# Nanobody variants against a DUF6898 domain-containing protein

The starting design is a 117-residue nanobody set against a DUF6898 domain-containing protein from Hyphomonadaceae. All structures and binding effects here are model predictions, and experiments might show otherwise.

Target: MADRDSIYIEILPVGNALEIVAINSKTGREVRFVAPSSTPEDEIKRLARAKMDYVERKAAEAAKDKDDPPQDGRGGIIV

Starting design: EVQLVESGGGLVQPGRSLTLSCAASGFTVSDYYMGWYRQAPGKQRELVAAIFEDTTLYADSVKGRFTISRDNAKNSIYLQMNSLRPEDTALYYCAAEEVDETGRYYWGQGTQVTVSS

Folding the sequences together gives this model.
């Protein structure tokens, strides 16, 4: 099974909230978001991964547009 | 042009319910980290509920009472507020965070919720 890239997560309390910075350790890509101060760490990690996956999908779609037009039969999805 | 327009605020008695709405234009709500914030006088702004894809988050003070939801066909988010308390009194803001490396935020003007006997 292909391993997902590791993400580094920094959680900083700021006022009544948590600021989260997540960085893909392989690509250096960074996403940021705010969560309620009581948010469990598991939920923070899940959201950080979801946002990272979204940004990386959008970047991959942009690269394909620059290289070649897509053909019929969209690329496979790996879960 | 990004716009967020809140509605549904008002004056209600404790224990009652309200539904807030936030209509978005200039972007698709399902692509954004959407949230409801509130700010009471003299207090810091607080994130009370948020939604991205299938994930919802709530502040402890509203869990079990408030529900955030999204209607993609209407490009809107909602906050169902049940069992309202005087401490829920605040100006409620809809916010949208662009999910990219900048994390740019867009804000509505706010809708007032007042819970008083």
């Amino acid at each position: 099974m292909a391993d997902r890239d590791s993400i580094y997560i920094e959680i900083l309390p700021v006022g009544n909230a948590l600021e989260i910075v997540a960085i893909n350790s392989k690509t250096g890509r960074e996403v940021r978001f705010v969560a309620p101060s009581s948010t469990p760490e598991d939920e923070i990690k899940r959201l950080a991964r979801a946002k990272m996956d979204y940004v990386e999908r959008k970047a991959a779609e942009a690269a394909k547009d620059k290289d070649d037009p897509p053909q019929d039969g969209r690329g496979g999805i790996i879960v | 042009e990004v716009q967020l327009v809140e509605s549904g605020g008002g004056l209600v008695q404790p224990g009652r319910s309200l539904t807030l709405s936030c209509a978005a234009s200039g972007f698709t709500v399902s692509d954004y980290y959407m949230g409801w914030y509130r700010q009471a006088p003299g207090k810091q702004r607080e994130l009370v509920a948020a939604i991205f894809e299938d994930t919802t988050l709530y502040a402890d003070s509203v869990k079990g009472r408030f529900t955030i939801s999204r209607d993609n066909a209407k490009n809107s988010i909602y906050l169902q507020m049940n069992s309202l308390r005087p401490e829920d009194t605040a100006l409620y803001y809809c916010a949208a965070e662009e999910v990219d490396e900048t994390g740019r935020y867009y804000w509505g003007q706010g809708t007032q919720v007042t819970v008083s006997s």

Numbering is sequential along each chain, with no antibody scheme applied.

Binder F52 lies against target helix residues L47, A50, K51 and Y54. Around it, binder D31 meets target Y54, V99 covers K51 and Y54, and E97 rests on F33 while forming a salt bridge with K51. Binder L47, L57 and D60 follow the target stretch from V34 to E43, and binder E53 and E101 pair with target R57 and R29, respectively.

## Round 1: Y33Q

For target binding, Y33Q is predicted to be favorable. In CDR1, tyrosine lies against target F33, L47 and K51 and hydrogen-bonds to the V34 backbone. Glutamine gives up F33 and L47, keeps the V34 bond and adds one to K51. Binder E97 and D100 also gain bonds to the target backbone at V34 and R32, suggesting that the slimmer side chain lets CDR3 settle along the strand. This becomes the running best.

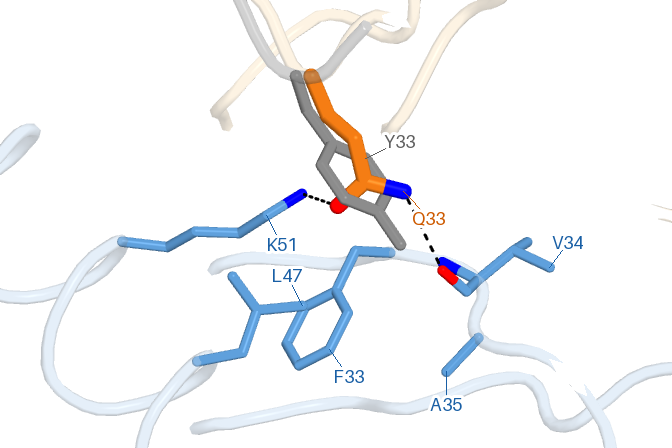
Y33Q, with the old side chain gray, the new one orange, and target residues including F33, V34 and K51 blue. Only one of the repeated predictions is pictured each time, with dashes for its possible hydrogen bonds; the description keeps to bonds found in a majority of the models.

## Round 2: Y58V+E98W

Y58V+E98W, compared with the running best, is predicted to reduce affinity sharply. In CDR2, Y58 only grazes target P36 and S38, as E98 in CDR3 does target R32. The variant has no reliable placement, and such light contacts do not explain why. Neither change is kept.

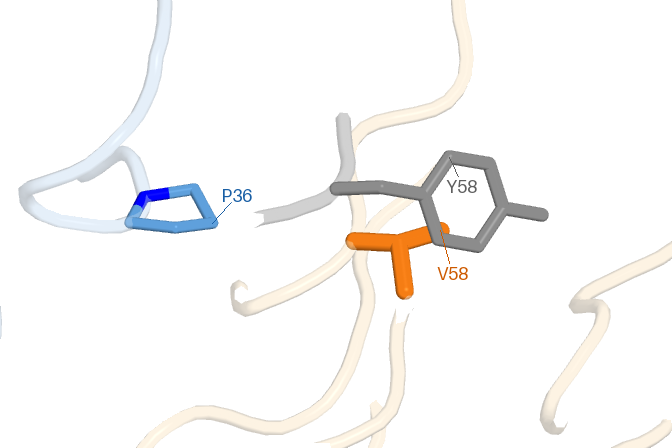
Y58V beside target P36.

## Round 3: E101D

Introducing E101D into the binder lowers its predicted affinity. The shorter CDR3 acid still touches target E30 and bonds through its backbone to R32, but loses the backbone-to-backbone hydrogen bond with E30. That may be the cost in this background, and E101 stays.

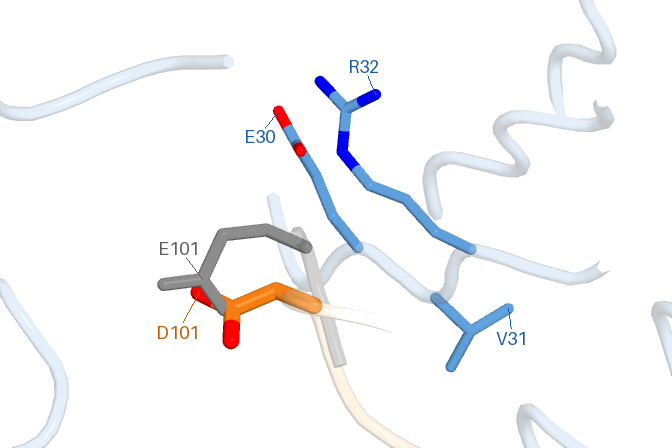
E101D beside target E30, V31 and R32.

## Round 4: E101T

Within the binder, E101T greatly decreases modelled affinity. Threonine hardly reaches target E30, and the bonds to E30 and R32 disappear. Binder D31 gains a backbone bond to target Y54, but E97, D100 and Y105 lose contacts with target V34 or R32. A neutral, branched residue seems to loosen CDR3 from the strand, and it is dropped.

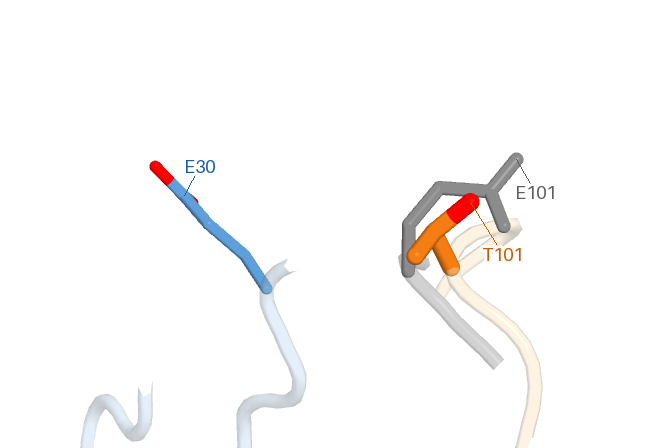
E101T near target E30, with the old binder laid onto the new pose.

## Round 5: D31E+T55S

Predicted affinity after D31E+T55S: reduced. The longer acid in CDR1 loses its hydrogen bond to target Y54, while serine in CDR2, lacking threonine's methyl group, leaves target L47. Binder Q33, D60 and E101 also lose hydrogen bonds. Either change could be responsible, and both are discarded.

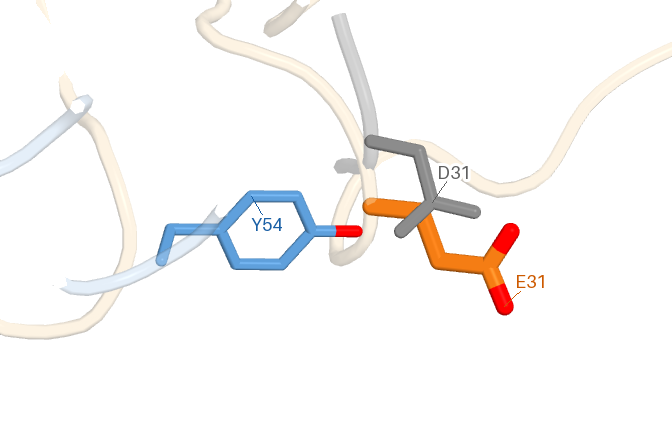
D31E beside target Y54.

## Round 6: F52M

F52M is computed to be strongly unfavorable for binding. The CDR2 phenylalanine spans target L47, A50, K51 and Y54, and with methionine no dependable pose emerges. This helix surface probably needs a broad, rigid ring that a flexible hydrophobic chain cannot replace. F52 stays.

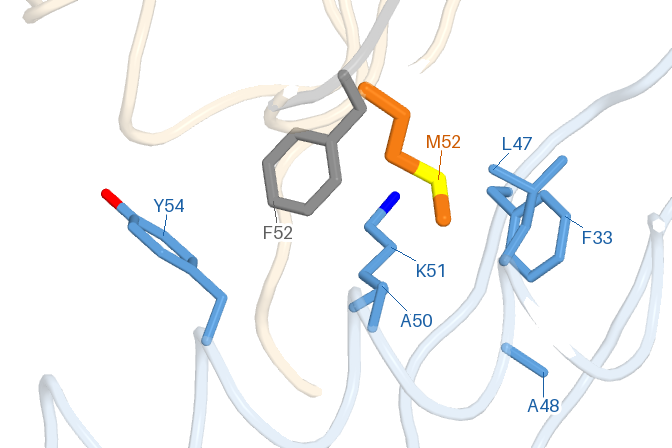
F52M among target F33, L47, A50, K51 and Y54.

## Round 7: E101G

Against the running best, E101G is predicted to reduce affinity greatly. Glycine only brushes target E30 and V31, and binder D100 loses its backbone pairing with target R32. Although the lost bonds use the binder's backbone, a side chain may be needed to hold that backbone in place. The change is dropped.

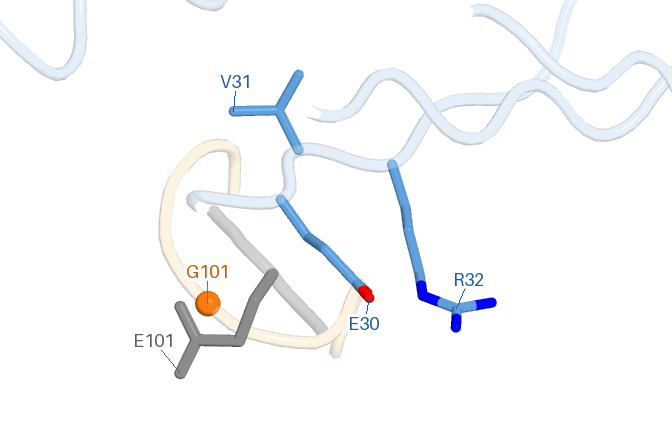
E101G beside target E30, V31 and R32.

## Round 8: E98D

Introducing E98D lowers computed affinity steeply. Both acids merely skim target R32, but their neighbors change: binder E97 loses its salt bridge with target K51 while gaining a bond to the F33 backbone, and D100 and E101 lose their bonds to target R32. E98 may therefore support the shape of CDR3, and it is retained.

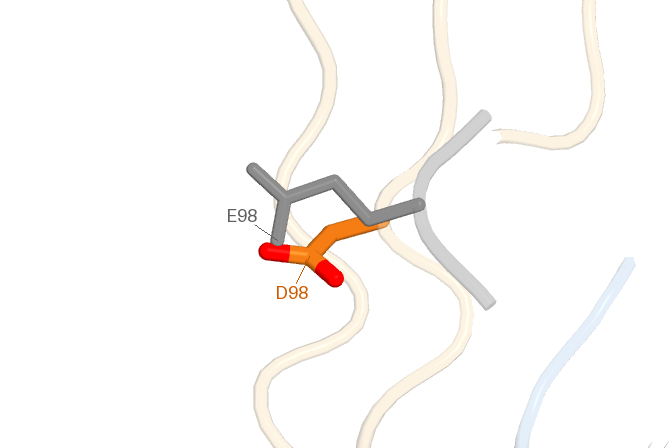
E98D, with no target residue close enough to be drawn.

## Round 9: T56V+V99S

Within the binder, T56V+V99S greatly decreases predicted affinity. Position 56 in CDR2 has no lasting target contact either way. In CDR3, serine trades valine's packing against target K51 and Y54 for a hydrogen bond to K51. Binder E46 gains a bond to target N16, but the E97 salt bridge and the backbone bonds from binder D60 and D100 go. Lost nonpolar cover is a plausible cause, though T56V may contribute. Neither is kept.

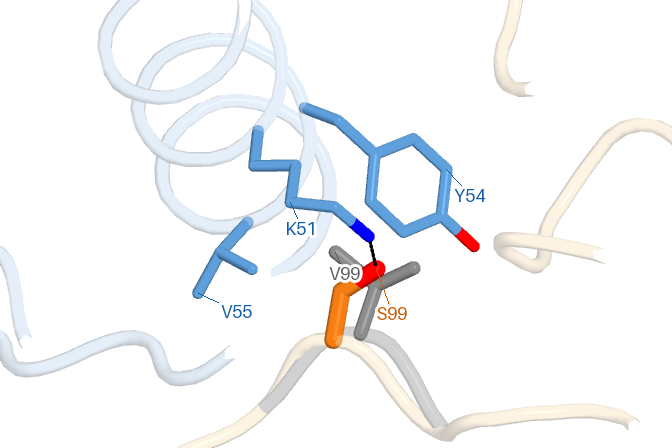
V99S beside target K51, Y54 and V55.

## Round 10: F52M+A59S

Modelled affinity after F52M+A59S: greatly reduced. The ring against the target helix is gone again, and the binder cannot be placed reliably. In CDR2, A59 only grazes target P36 and S38. Since F52M alone causes a large drop, little can be learned about serine. Both are dropped.

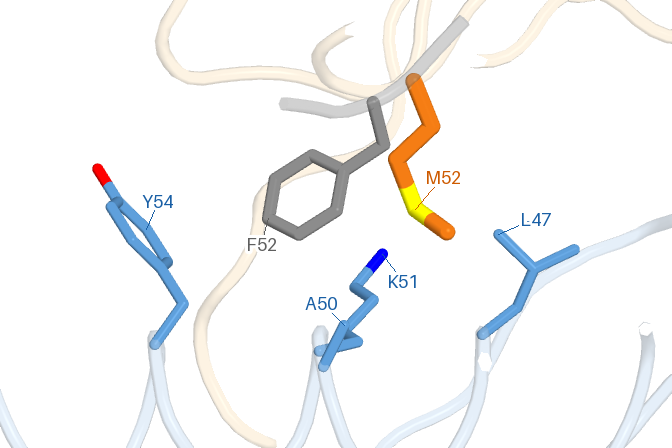
F52M against target L47, A50, K51 and Y54.

## Round 11: Q33Y+T102N

The prediction for Q33Y+T102N is strongly unfavorable. Tyrosine regains target F33 and L47 but loses the K51 bond, and position 102 in CDR3 loses its faint touch on target R32. Binder E101 returns from target E30 to R29, while E97 and D100 lose their bonds to the strand. This reverses much of round 1, which points toward Q33Y without clearing T102N. The running best stands.

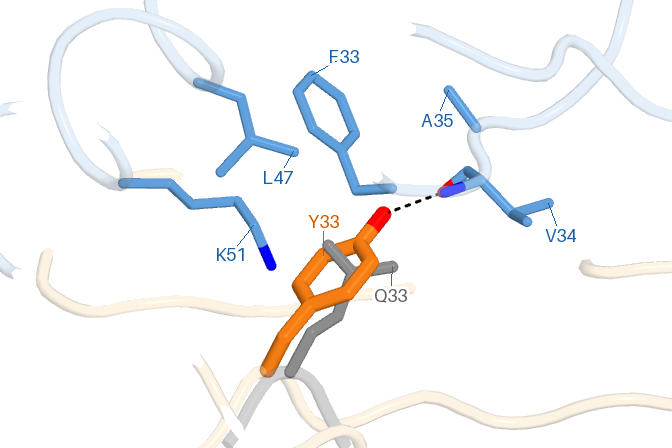
Q33Y among target F33, V34, L47 and K51.

## Round 12: F52V

F52V, compared with the running best, is expected to reduce affinity severely. No trustworthy pose remains. Valine is hydrophobic but presumably too short to cover the target helix from L47 to Y54 as the ring does, and it is discarded.

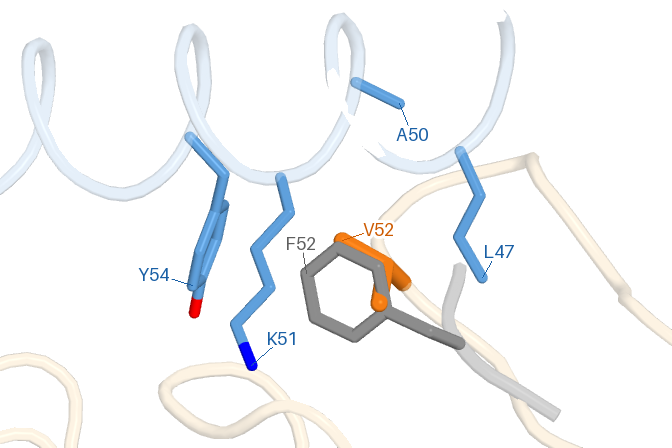
F52V beside target L47, A50, K51 and Y54.

## Round 13: F52D+G103D

Introducing F52D+G103D lowers predicted affinity sharply. The binder's placement becomes uncertain. A small charged group replaces the ring on a largely nonpolar patch, and another replaces a flexible CDR3 glycine that skims target R32. Ring loss could suffice, given the earlier rounds, but the effects are not separated. Neither change is kept.

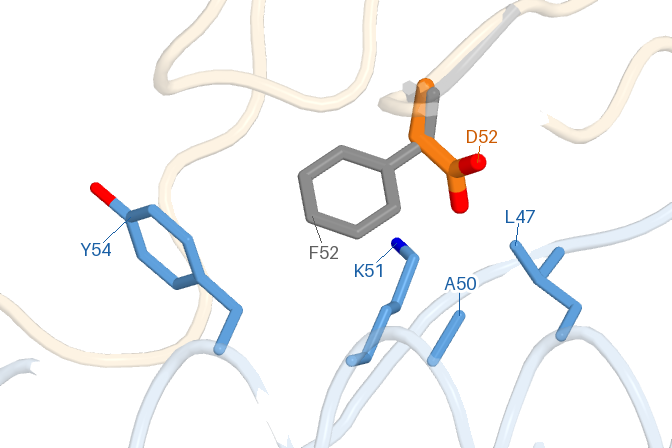
F52D near target L47, A50, K51 and Y54, with the variant laid onto the earlier design's pose.

## Round 14: D31M+D100H

Within the binder, D31M+D100H greatly decreases computed affinity. Beforehand, D31 hydrogen-bonds to target Y54 and D100 pairs with the target R32 backbone. Afterward there is no dependable pose to inspect. Methionine is a poor hydrogen-bond partner and histidine might reshape CDR3, so either could matter. Both are dropped.

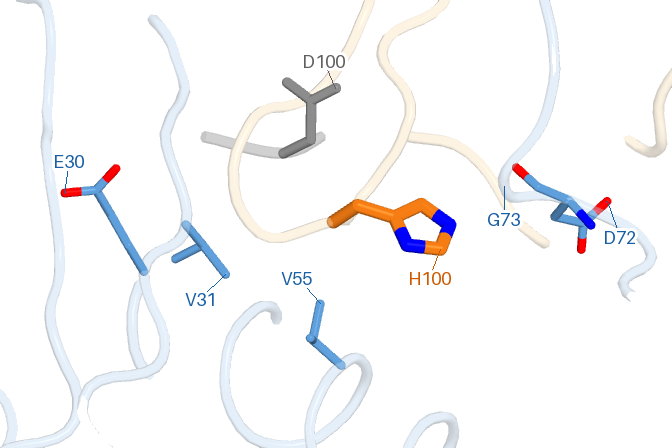
D100H with target E30, V31, V55, D72 and G73.

## Round 15: E53D+T55I

Predicted affinity after E53D+T55I: improved. In CDR2, the shorter D53 gives up the salt bridge with target R57 and only brushes A50. Isoleucine at 55 keeps target L47 and extends to R46, while binder L57 regains target T39. Added nonpolar packing may outweigh the lost charge pair, though neither change is tested alone. Both enter the running best.

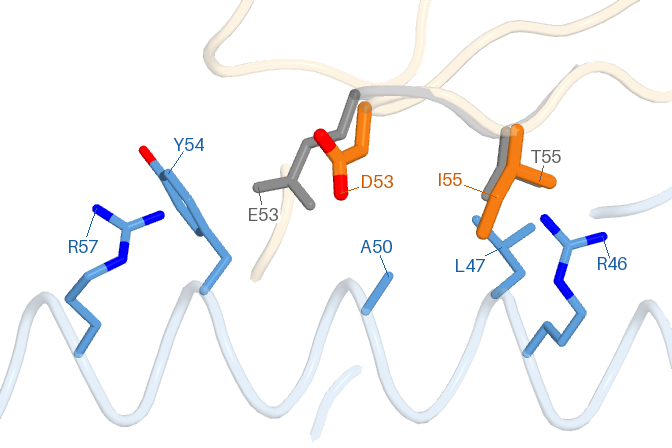
E53D+T55I beside target R46, L47, A50, Y54 and R57.

## Round 16: F52V+E101D

For target binding, F52V+E101D is modelled as strongly unfavorable. The pair alters both the ring on the target helix and the residue paired with target E30, leaving no reliable pose. Each change was also unfavorable alone in the previous background, and the pair is discarded.

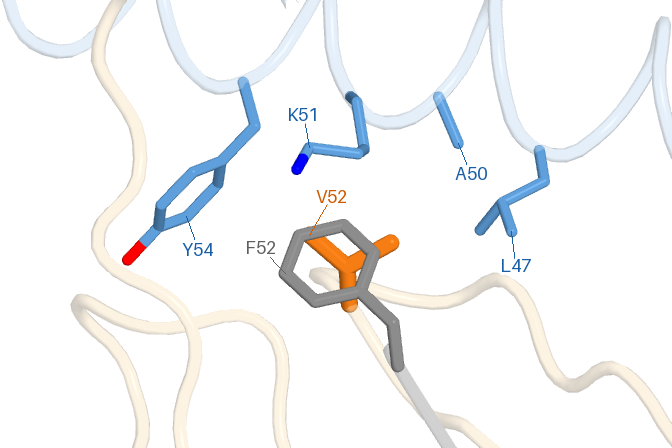
F52V facing target L47, A50, K51 and Y54.

## Round 17: Q33N+V99I

Relative to the running best, Q33N+V99I is predicted to reduce affinity greatly. Asparagine still bonds to target K51 but no longer to the V34 backbone. Isoleucine adds target V55 to the K51 and Y54 contacts, and binder L57 gains target L47, yet E97 loses its salt bridge with K51. The shorter amide, crowding by isoleucine, or both may upset this polar network. Neither is kept.

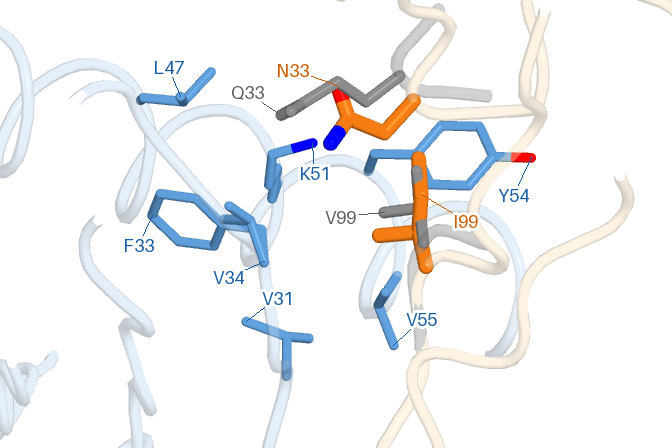
Q33N+V99I among target F33, V34, K51, Y54 and V55.

## Round 18: I55D+V99E

Introducing I55D+V99E lowers expected affinity steeply. Acids replace the side chains lying against target R46 and L47 and against K51 and Y54, and the pose becomes uncertain. Despite their positive residues, these patches probably prefer nonpolar partners, although the two changes cannot be judged separately. The running best stands.

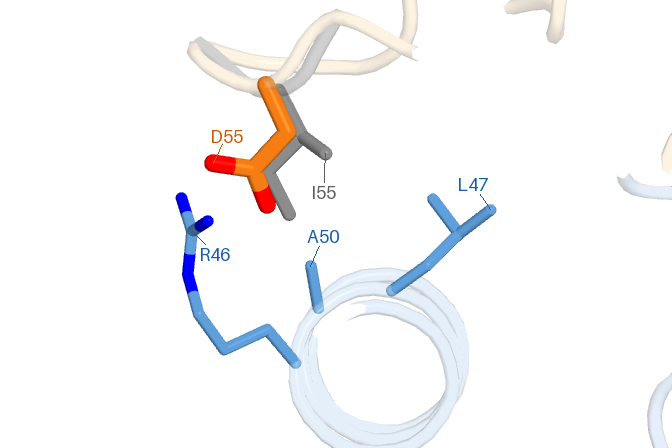
I55D near target R46, L47 and A50, with the variant laid onto the earlier design's pose.

## Round 19: E101D+Y105I

Within the binder, E101D+Y105I increases predicted affinity. D101 keeps touching target E30, loses the backbone pairing with it, and bonds through its own backbone to R32. Further along CDR3, isoleucine retains little of tyrosine's contact with target V34. Framework Q44 gains a backbone bond to target N16, and binder L57 leaves target A35.

E101D alone was unfavorable in round 3, so Y105I or the intervening CDR2 changes presumably make the difference. The contacts do not show how. Both changes are carried forward.

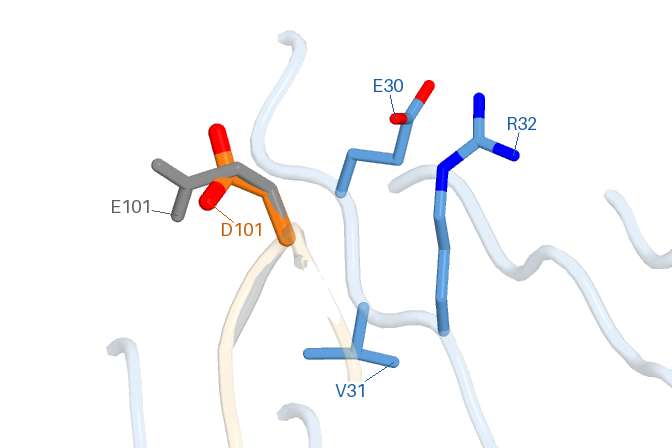
E101D alongside target E30, V31 and R32.

## Overall best: Y33Q+E53D+T55I+E101D+Y105I

Final design: EVQLVESGGGLVQPGRSLTLSCAASGFTVSDYQMGWYRQAPGKQRELVAAIFDDITLYADSVKGRFTISRDNAKNSIYLQMNSLRPEDTALYYCAAEEVDDTGRIYWGQGTQVTVSS

The round 19 design is predicted to bind far better than the start, and its interface is modelled with confidence.

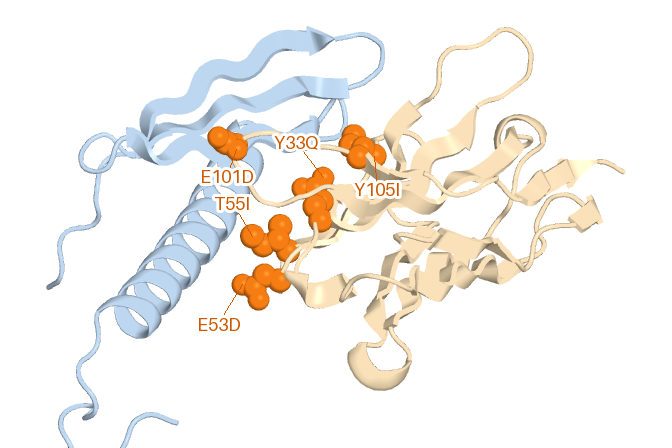
The whole final complex, with the target pale blue, the binder pale orange and side chains that differ from the start as orange spheres.

## What this target wants from a binder

On the target helix, the predictions favor nonpolar cover: phenylalanine at binder position 52 and, on evidence from paired changes, isoleucine at 55 and valine at 99. They also favor a polar link between helix and strand, in which binder Q33 and E97 each reach both target K51 and the V34 backbone.

Along the strand, the favored designs hold binder D100 against the target R32 backbone, keep glutamate at 98 and carry an acid at 101. Aspartate there is favored only in the design that also has D53, I55 and I105. Binder D31 bonds to target Y54, while binder L47, L57 and D60, never varied, cover the stretch from target V34 to E43.

The predictions argue against removing the ring at binder position 52, placing tyrosine at 33, shortening E98, or using glycine or threonine at 101. Less directly, they disfavor asparagine at 33, replacing D31, and polar residues at 55 or 99, even beside a positively charged target residue.